User: What surface does this antibody Fv cover on its target, the haemolysin-type calcium binding-related domain-containing protein of Paracoccus sphaerophysae?

Target, possibly a single domain: MSGGYGRDQFIFDGGRDMIRDFDAAQCELIRINVDGFDSYDDVMAVATQQGDDAVFTLGQWKVLTLDNVKLSELSADHFFFA

Starting design: VH: QVQLQESGPGLVAPSQSLSITCTVSGFSLSSKAINWVRQPPGKGLEWLGMIVTEDLIFYNSALKSRLSISKDNSKSQVFLKMNSLHTDDTARYYCARLRGFPLDYWGQGTTLTVSS VL: DIVLTQSPASLSASVGETVTITCRASGNVDIFLAWYQQKQGKSPQLLVYSASTLADGVPSRFSGSGSGTQYSLKINSLQPEDFGSYYCQHKESIELTFGGGTKLEIK

Predicted complex (target, then binder):
């Protein structure tokens, strides 16, 4: 049952949200449900490393923060687009 | 094949405004951020701003008061406007496509000369 | 704000030589470092991204390396077509930052 426990799917569709327990090494998944963001390249275009946190500004009122995550730990496999 | 092509006025007097159009092909403008970069003669590259969606635009903080970027996805066009031109704005202006963080395709650029 | 300092500002080398151009960041850029080649009169072209990944179609004589604040572009066995300027670039925030450039002249 490899990768079956400790792996989460998080959903982002707006607001100012923080994910405190995202674990890139466990291949956890973020579902992006924001108009105009249809690929990994779209989210990385607006990505900022703020200290230890990865911050994605998808709009004025659509800000996602991954607490204690380095942008270099992320890949296309961590994102799903709906 | 991905292609970007800039067109602009060439020569403009000081205090007037610049308008440059970037026309893209080979990809959907709605799927990629487009950046503007300029290069003064004999000098390095300066990022001006990028447009991600019609409503999500970012500017170089030092130039923000004079810049406006917009796009028309249906025409595959991105527009750069710069107001209150100085002779220091003389440069080659490029549009370029962002692939996450690097600029993977560049237009050939258009030269703007600001002179009386 | 990250500042990128390239060195040397210019260098001359002969065909067949190996050269190294450096890019020092004022803070950790965590491998988000790209390299561009600009031949005279032409637009920049992407050579390397993510510090060490070659862009499609770039000859294997180019290589990028580095981490943290120190990055290098190495060109093995210089060819006449390698003449031009080289720029490093960082994007870990919304703004893109370029190094000042290195002009490579071939003798």
């Amino acid at each position: 049952m490899s990768g079956g426990y400790g792996r989460d799917q998080f959903i982002f569709d707006g607001g100012r949200d923080m994910i405190r327990d995202f674990d890139a090494a466990q291949c956890e998944l973020i579902r992006i449900n924001v108009d105009g963001f249809d690929s990994y390249d779209d989210v990385m275009a607006v990505a900022t490393q703020q200290g230890d946190d990865a911050v994605f500004t998808l709009g004025q009122w659509k800000v996602l923060t991954l607490d204690n995550v380095k942008l270099s730990e992320l890949s296309a496999d961590h994102f799903f687009f709906a | 094949q991905v292609q970007l092509q800039e067109s602009g006025p060439g020569l403009v007097a000081p205090s007037q405004s610049l308008s440059i159009t970037c026309t893209v092909s080979g990809f959907s403008l709605s799927s990629k951020a487009i950046n503007w970069v300029r290069q003064p003669p004999g000098k390095g590259l300066e990022w001006l701003g990028m447009i991600v969606t019609e409503d999500l635009i970012f500017y170089n903080s030092a130039l923000k008061s004079r810049l406006s970027i917009s796009k028309d996805n249906s025409k595959s066009q991105v527009f750069l406007k710069m107001n209150s031109l100085h002779t220091d704005d003389t440069a080659r202006y490029y549009c370029a496509r962002l692939r996450g963080f690097p600029l993977d395709y560049w237009g050939q650029g258009t030269t703007l000369t600001v002179s009386s | 704000d990250i500042v990128l300092t390239q060195s040397p500002a210019s260098l001359s080398a002969s065909v067949g030589e190996t050269v190294t151009i450096t890019c020092r960041a004022s803070g950790n850029v965590d491998i988000f470092l790209a390299w561009y080649q600009q031949k005279q009169g032409k637009s920049p072209q992407l050579l390397v991204y993510s510090a060490s990944t070659l862009a499609d179609g770039v000859p294997s004589r180019f290589s990028g390396s580095g981490s943290g604040t120190q990055y290098s572009l190495k060109i093995n066995s210089l060819q006449p077509e390698d003449f031009g300027s080289y720029y490093c670039q960082h994007k870990e925030s919304i703004e893109l930052t370029f190094g000042g450039g290195t002009k490579l002249e071939i003798k």

Model: It covers a helical stretch bearing D41, A45 and V46, along with loop residue F37, strand residues Q49 and L58, and helical L71 and S72. Binder residues carry H: or L: for the heavy or light chain, each numbered sequentially, while target residues have no prefix. All structures and binding effects here are computed and would need experiments to confirm them.

User: Does H:F58->T improve affinity?

Model: No, predicted affinity drops sharply. The phenylalanine in CDR-H2 rests against V46, and with threonine the complex cannot be placed reliably. A small polar side chain probably cannot replace the ring's nonpolar surface. The starting sequence remains the working design.

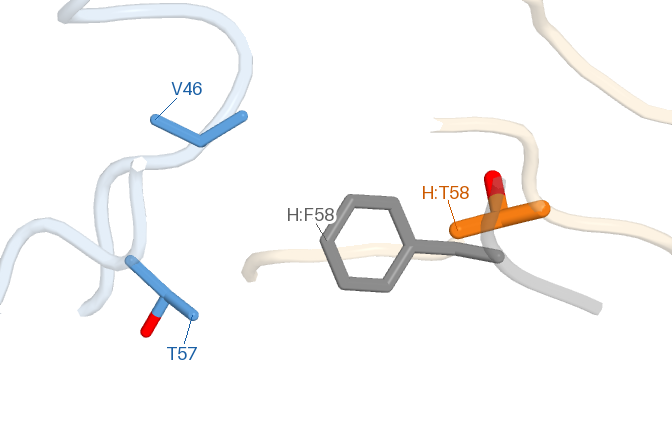
H:F58->T near target V46 and T57, with the old side chain gray, the new one orange and target residues blue. Only one of the repeated predictions is pictured each time, with dashes for its possible hydrogen bonds; the discussion ignores those that don't recur across predictions.

User: Say whether L:S93->V hurts or helps binding.

Model: It hurts badly in the prediction and is dropped. This CDR-L3 serine only grazes A47 and T48, yet the mutant has no dependable binding arrangement. Such faint contacts do not explain the loss.

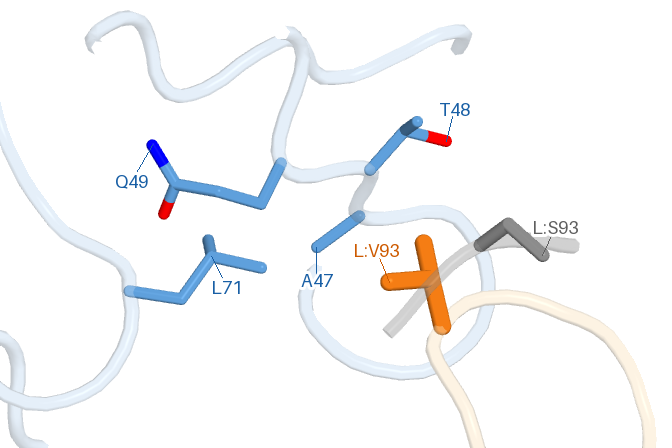
L:S93->V with target A47, T48, Q49 and L71.

User: Does binding rise after L:S93->D?

Model: No, computed binding falls steeply, again without a trustworthy structure, so serine stays. Valine and aspartate both branch close to the backbone, which may be awkward beside A47 and T48.

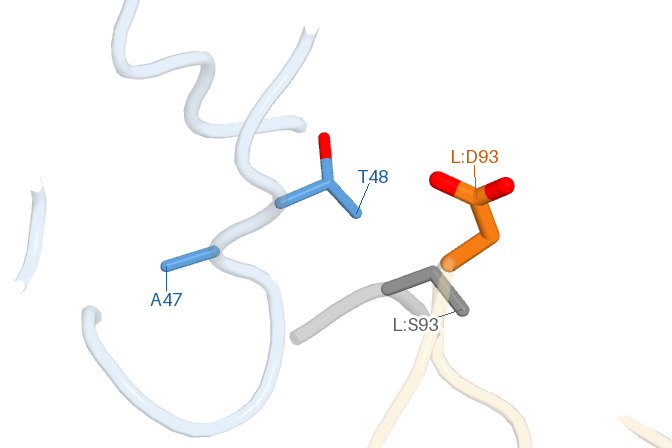
L:S93->D with target A47 and T48.

User: Tell me whether H:L98->Y improves affinity.

Model: No, modelled affinity drops a long way, and leucine stays. This CDR-H3 residue sits against A45, while the mutant's placement is uncertain. Tyrosine may be too bulky so near the helix.

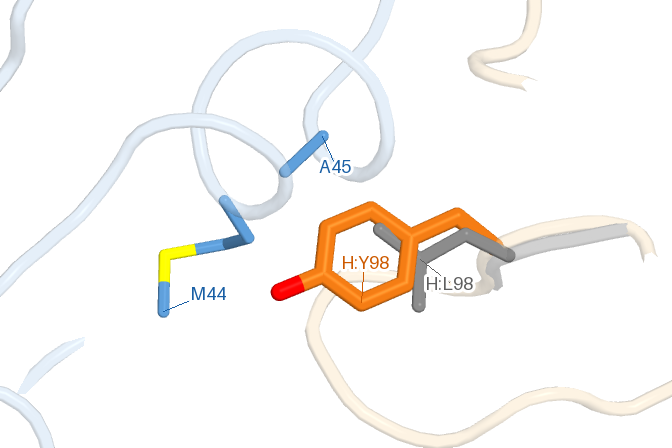
H:L98->Y with target M44 and A45.

User: Does L:F32->I hurt or help?

Model: It is predicted to hurt greatly and is discarded. The CDR-L1 ring lies against L71 and S72, and isoleucine yields no convincing complex. A flat face may suit this patch better than a branched chain.

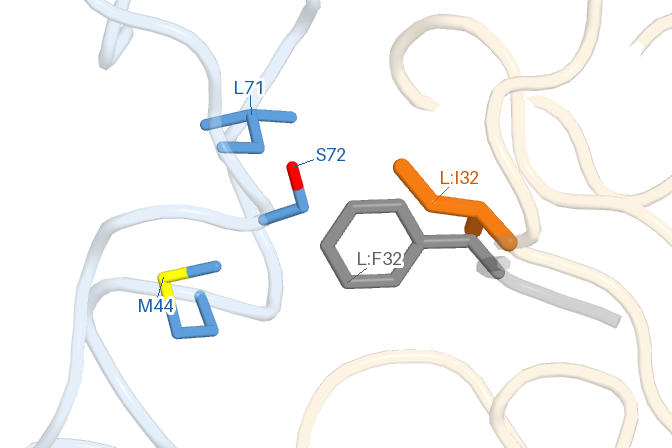
L:F32->I with target M44, L71 and S72.

User: Determine whether binding rises after L:E92->L.

Model: Yes, predicted binding rises, and this mutant becomes the working design. Like glutamate, leucine in CDR-L3 touches Q49 and shares a backbone-to-backbone hydrogen bond with it, and H:F58 now also reaches T57. Leucine may supply similar packing without the cost of partly burying a charge.

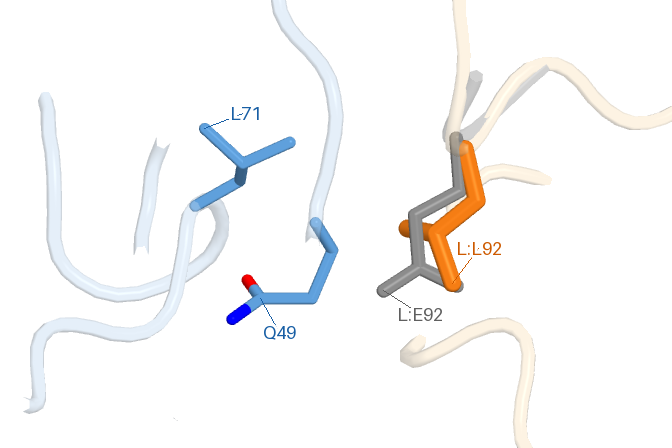
L:E92->L with target Q49 and L71.

User: Is affinity improved by H:L98->A/L:L92->D?

Model: No, expected affinity drops heavily, so both leucines stay. Alanine loses A45, and aspartate loses both the packing and the hydrogen bond at Q49. Nearby contacts shift, with L:K91 giving up its packing against A45 and bonding to the M44 backbone. Lost nonpolar surface is a plausible cause, but neither change can be singled out.

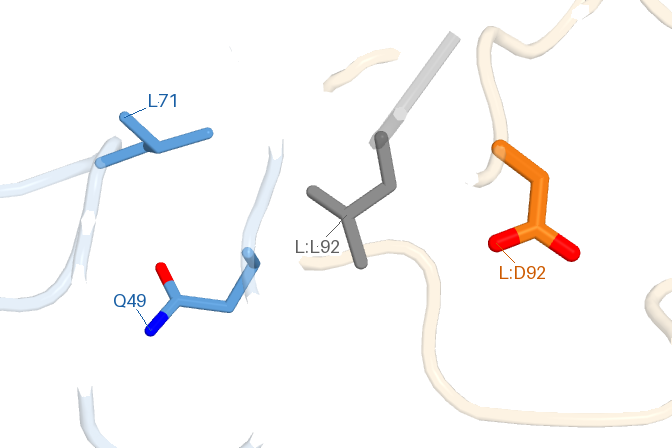
L:L92->D with target Q49 and L71.

User: Say whether L:F32->Y hurts or helps.

Model: It hurts modelled binding and is not kept. In the working design, phenylalanine touches M44, L71 and S72. Tyrosine adds hydrogen bonds to the L71 and S72 backbones but leaves M44, and packing elsewhere against G59, T57 and A45 is lost. Accommodating the hydroxyl may shift the binder at a greater cost than its bonds repay.

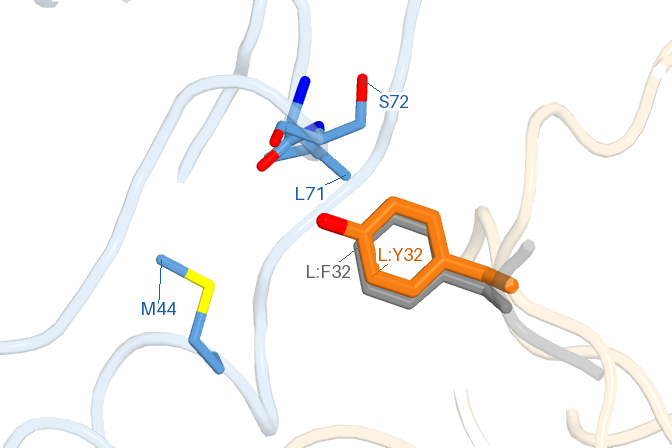
L:F32->Y with target M44, L71 and S72.

User: Does binding rise with H:L98->I?

Model: Yes, computed binding rises, and isoleucine joins the working design. It keeps the contact with A45, while neighboring H:R99 settles against D41 and H:F58 leaves V46. Since the two side chains are equal in size, the benefit probably comes from shape.

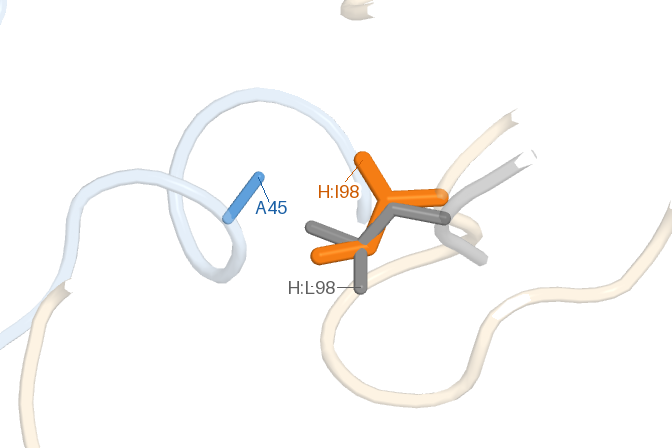
H:L98->I with target A45.

User: Does L:I94->L improve affinity?

Model: No, predicted affinity drops, so isoleucine stays. Leucine at this CDR-L3 position keeps V46 and reaches T48, but L:S93 loses its own contact with T48. The new contact may simply come at its neighbor's expense.

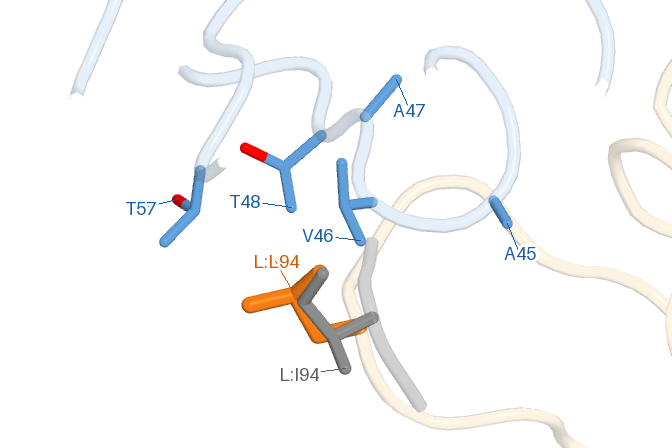
L:I94->L with target A45, V46, A47, T48 and T57.

User: Does H:L56->T/H:G100->Y hurt or help?

Model: It hurts severely in the prediction, and neither change is kept. In CDR-H2, leucine's packing against L58 and G59 gives way to a threonine hydrogen bond with the L58 backbone. In CDR-H3, glycine's backbone bond to A45 disappears, while tyrosine lies against Y40 and M44 and bonds through its backbone to D41. Contacts appear at H:M50 and H:T53, but H:V52 loses V46 and L:F32 loses M44. The pair may force a poorer overall fit, though their separate effects are unknown.

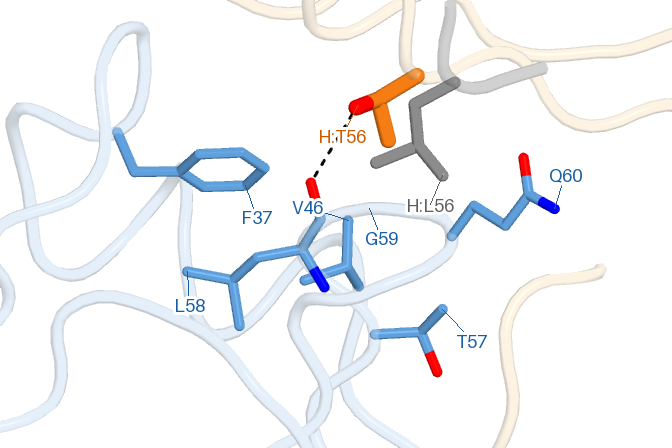
H:L56->T with target F37, V46, T57, L58, G59 and Q60.

User: Determine whether binding rises after H:A33->F/H:F101->T.

Model: Yes, modelled binding rises, and both changes enter the working design. The CDR-H1 alanine has no lasting contact, whereas phenylalanine reaches F37, D42 and A45. Neither residue at H:101 in CDR-H3 touches the target consistently. The gain comes despite H:V52 leaving V46 and H:G100 losing its bond to A45. The new ring may fill unused space, but neither change is tested alone.

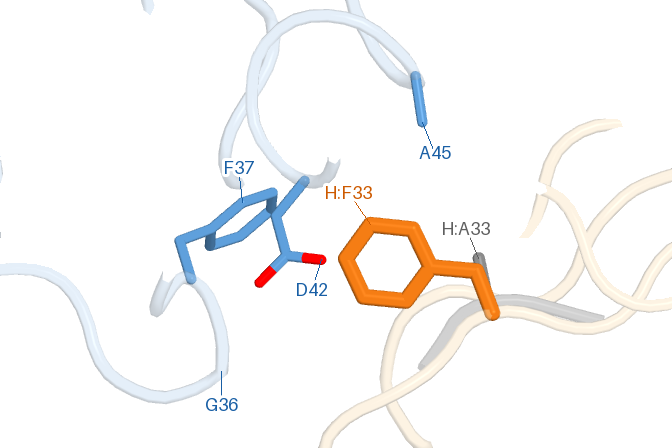
H:A33->F with target G36, F37, D42 and A45.

User: Tell me whether L:I94->R improves affinity.

Model: No, computed affinity drops, and the mutant is set aside. Arginine gives up isoleucine's contact with V46 and only brushes T48 and T57, while L:S93 loses T48. Gains elsewhere, including a salt bridge from H:K32 to D42, do not compensate. V46 seems to prefer a compact nonpolar partner.

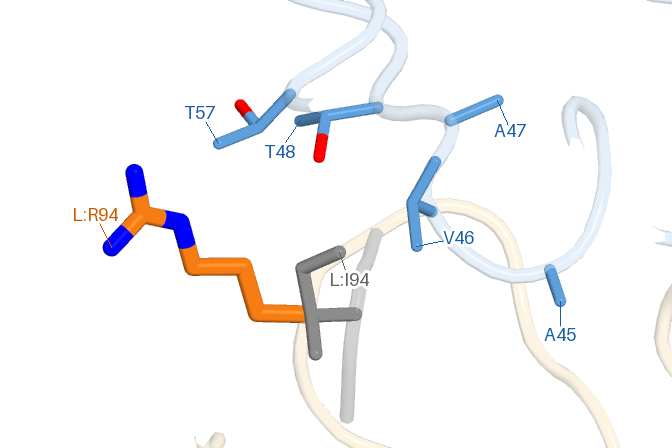
L:I94->R with target A45, V46, A47, T48 and T57.

User: Say whether H:S30->T hurts or helps.

Model: Neither, as predicted binding is about the same, and serine stays. Both residues merely skim G36 from CDR-H1, so the extra methyl group probably has little to touch.

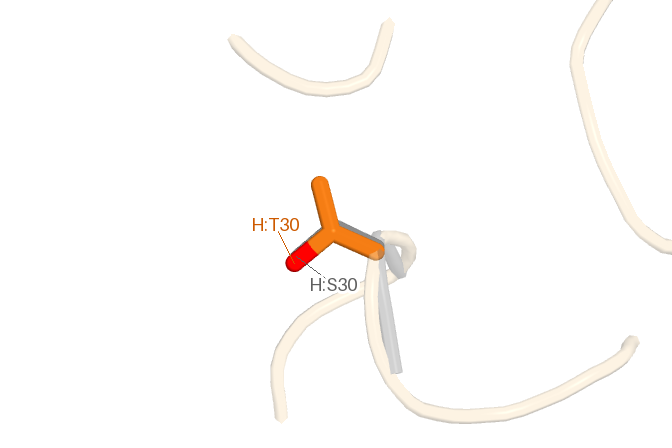
H:S30->T, with no target residue near enough to be drawn.

User: Does binding rise after L:S93->R?

Model: No, expected binding stays roughly flat, and serine is retained. Both side chains rest against T48, and H:V52 regains V46. Arginine's slender, flexible stem may fit where valine and aspartate do not, although those mutants come from the starting sequence, which limits the comparison.

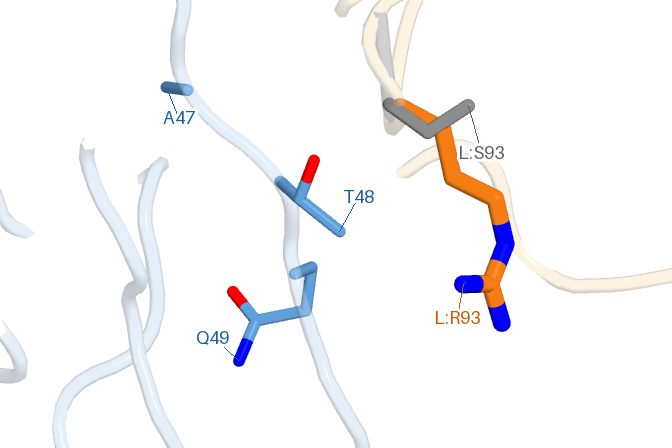
L:S93->R with target A47, T48 and Q49.

User: Does L:D30->S improve affinity?

Model: No, modelled affinity is about steady, so aspartate stays. Its hydrogen bond from CDR-L1 to S72 becomes a glancing contact with serine. The bond may be worth little because water can replace it.

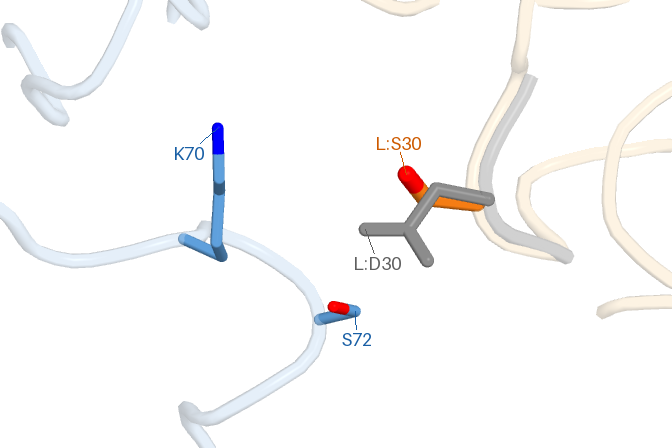
L:D30->S with target K70 and S72.

User: Does H:R99->A hurt or help?

Model: Neither, by the prediction, and the working design is unchanged. The CDR-H3 arginine leans on D41 and forms a salt bridge with it, while alanine hardly reaches it. The attraction may only just repay the cost of taking both charges out of water.

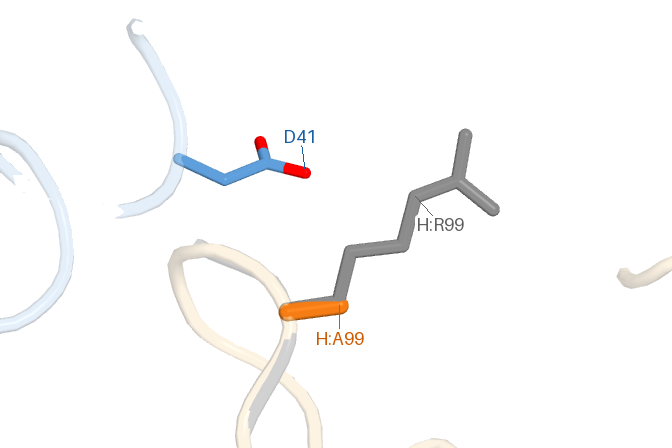
H:R99->A with target D41.

User: Which design is best overall?

Model: The one carrying H:A33->F/H:L98->I/H:F101->T/L:E92->L. It is predicted to bind far better than the start, with a confidently modelled interface.

Final design: VH: QVQLQESGPGLVAPSQSLSITCTVSGFSLSSKFINWVRQPPGKGLEWLGMIVTEDLIFYNSALKSRLSISKDNSKSQVFLKMNSLHTDDTARYYCARIRGTPLDYWGQGTTLTVSS VL: DIVLTQSPASLSASVGETVTITCRASGNVDIFLAWYQQKQGKSPQLLVYSASTLADGVPSRFSGSGSGTQYSLKINSLQPEDFGSYYCQHKLSIELTFGGGTKLEIK

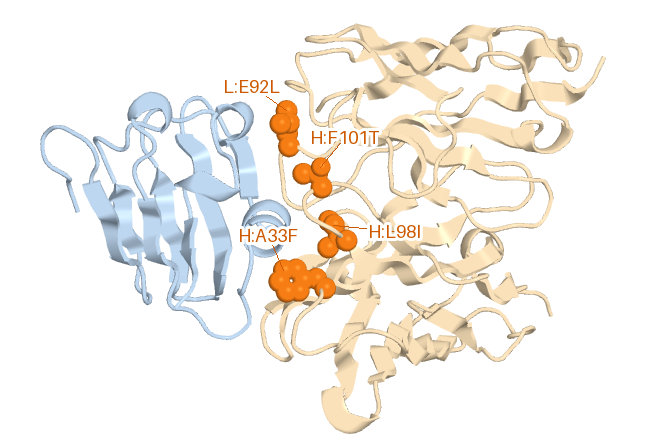
The whole final complex, with the target pale blue, the binder pale orange and side chains that differ from the start as orange spheres.

User: What does this target want from a binder?

Model: The predictions favor closely fitting nonpolar side chains: isoleucine at H:98 against A45 and at L:94 against V46, and phenylalanine at H:58 by T57 and at L:32 over M44, L71 and S72. They favor leucine at L:92, whose backbone bonds to Q49, and phenylalanine at H:33 over F37, D42 and A45, at least alongside threonine at H:101. H:V52, H:L56 and L:K91 also hold the modelled interface, though none is varied alone.

Polar contacts from L:D30 and H:R99 appear dispensable. The predictions argue against threonine at H:58, tyrosine at H:98, isoleucine or tyrosine at L:32, valine or aspartate at L:93, leucine or arginine at L:94, and the pairs H:L98->A/L:L92->D and H:L56->T/H:G100->Y. Overall, they favor preserving a snug fit over adding hydrogen bonds or charges that disturb it.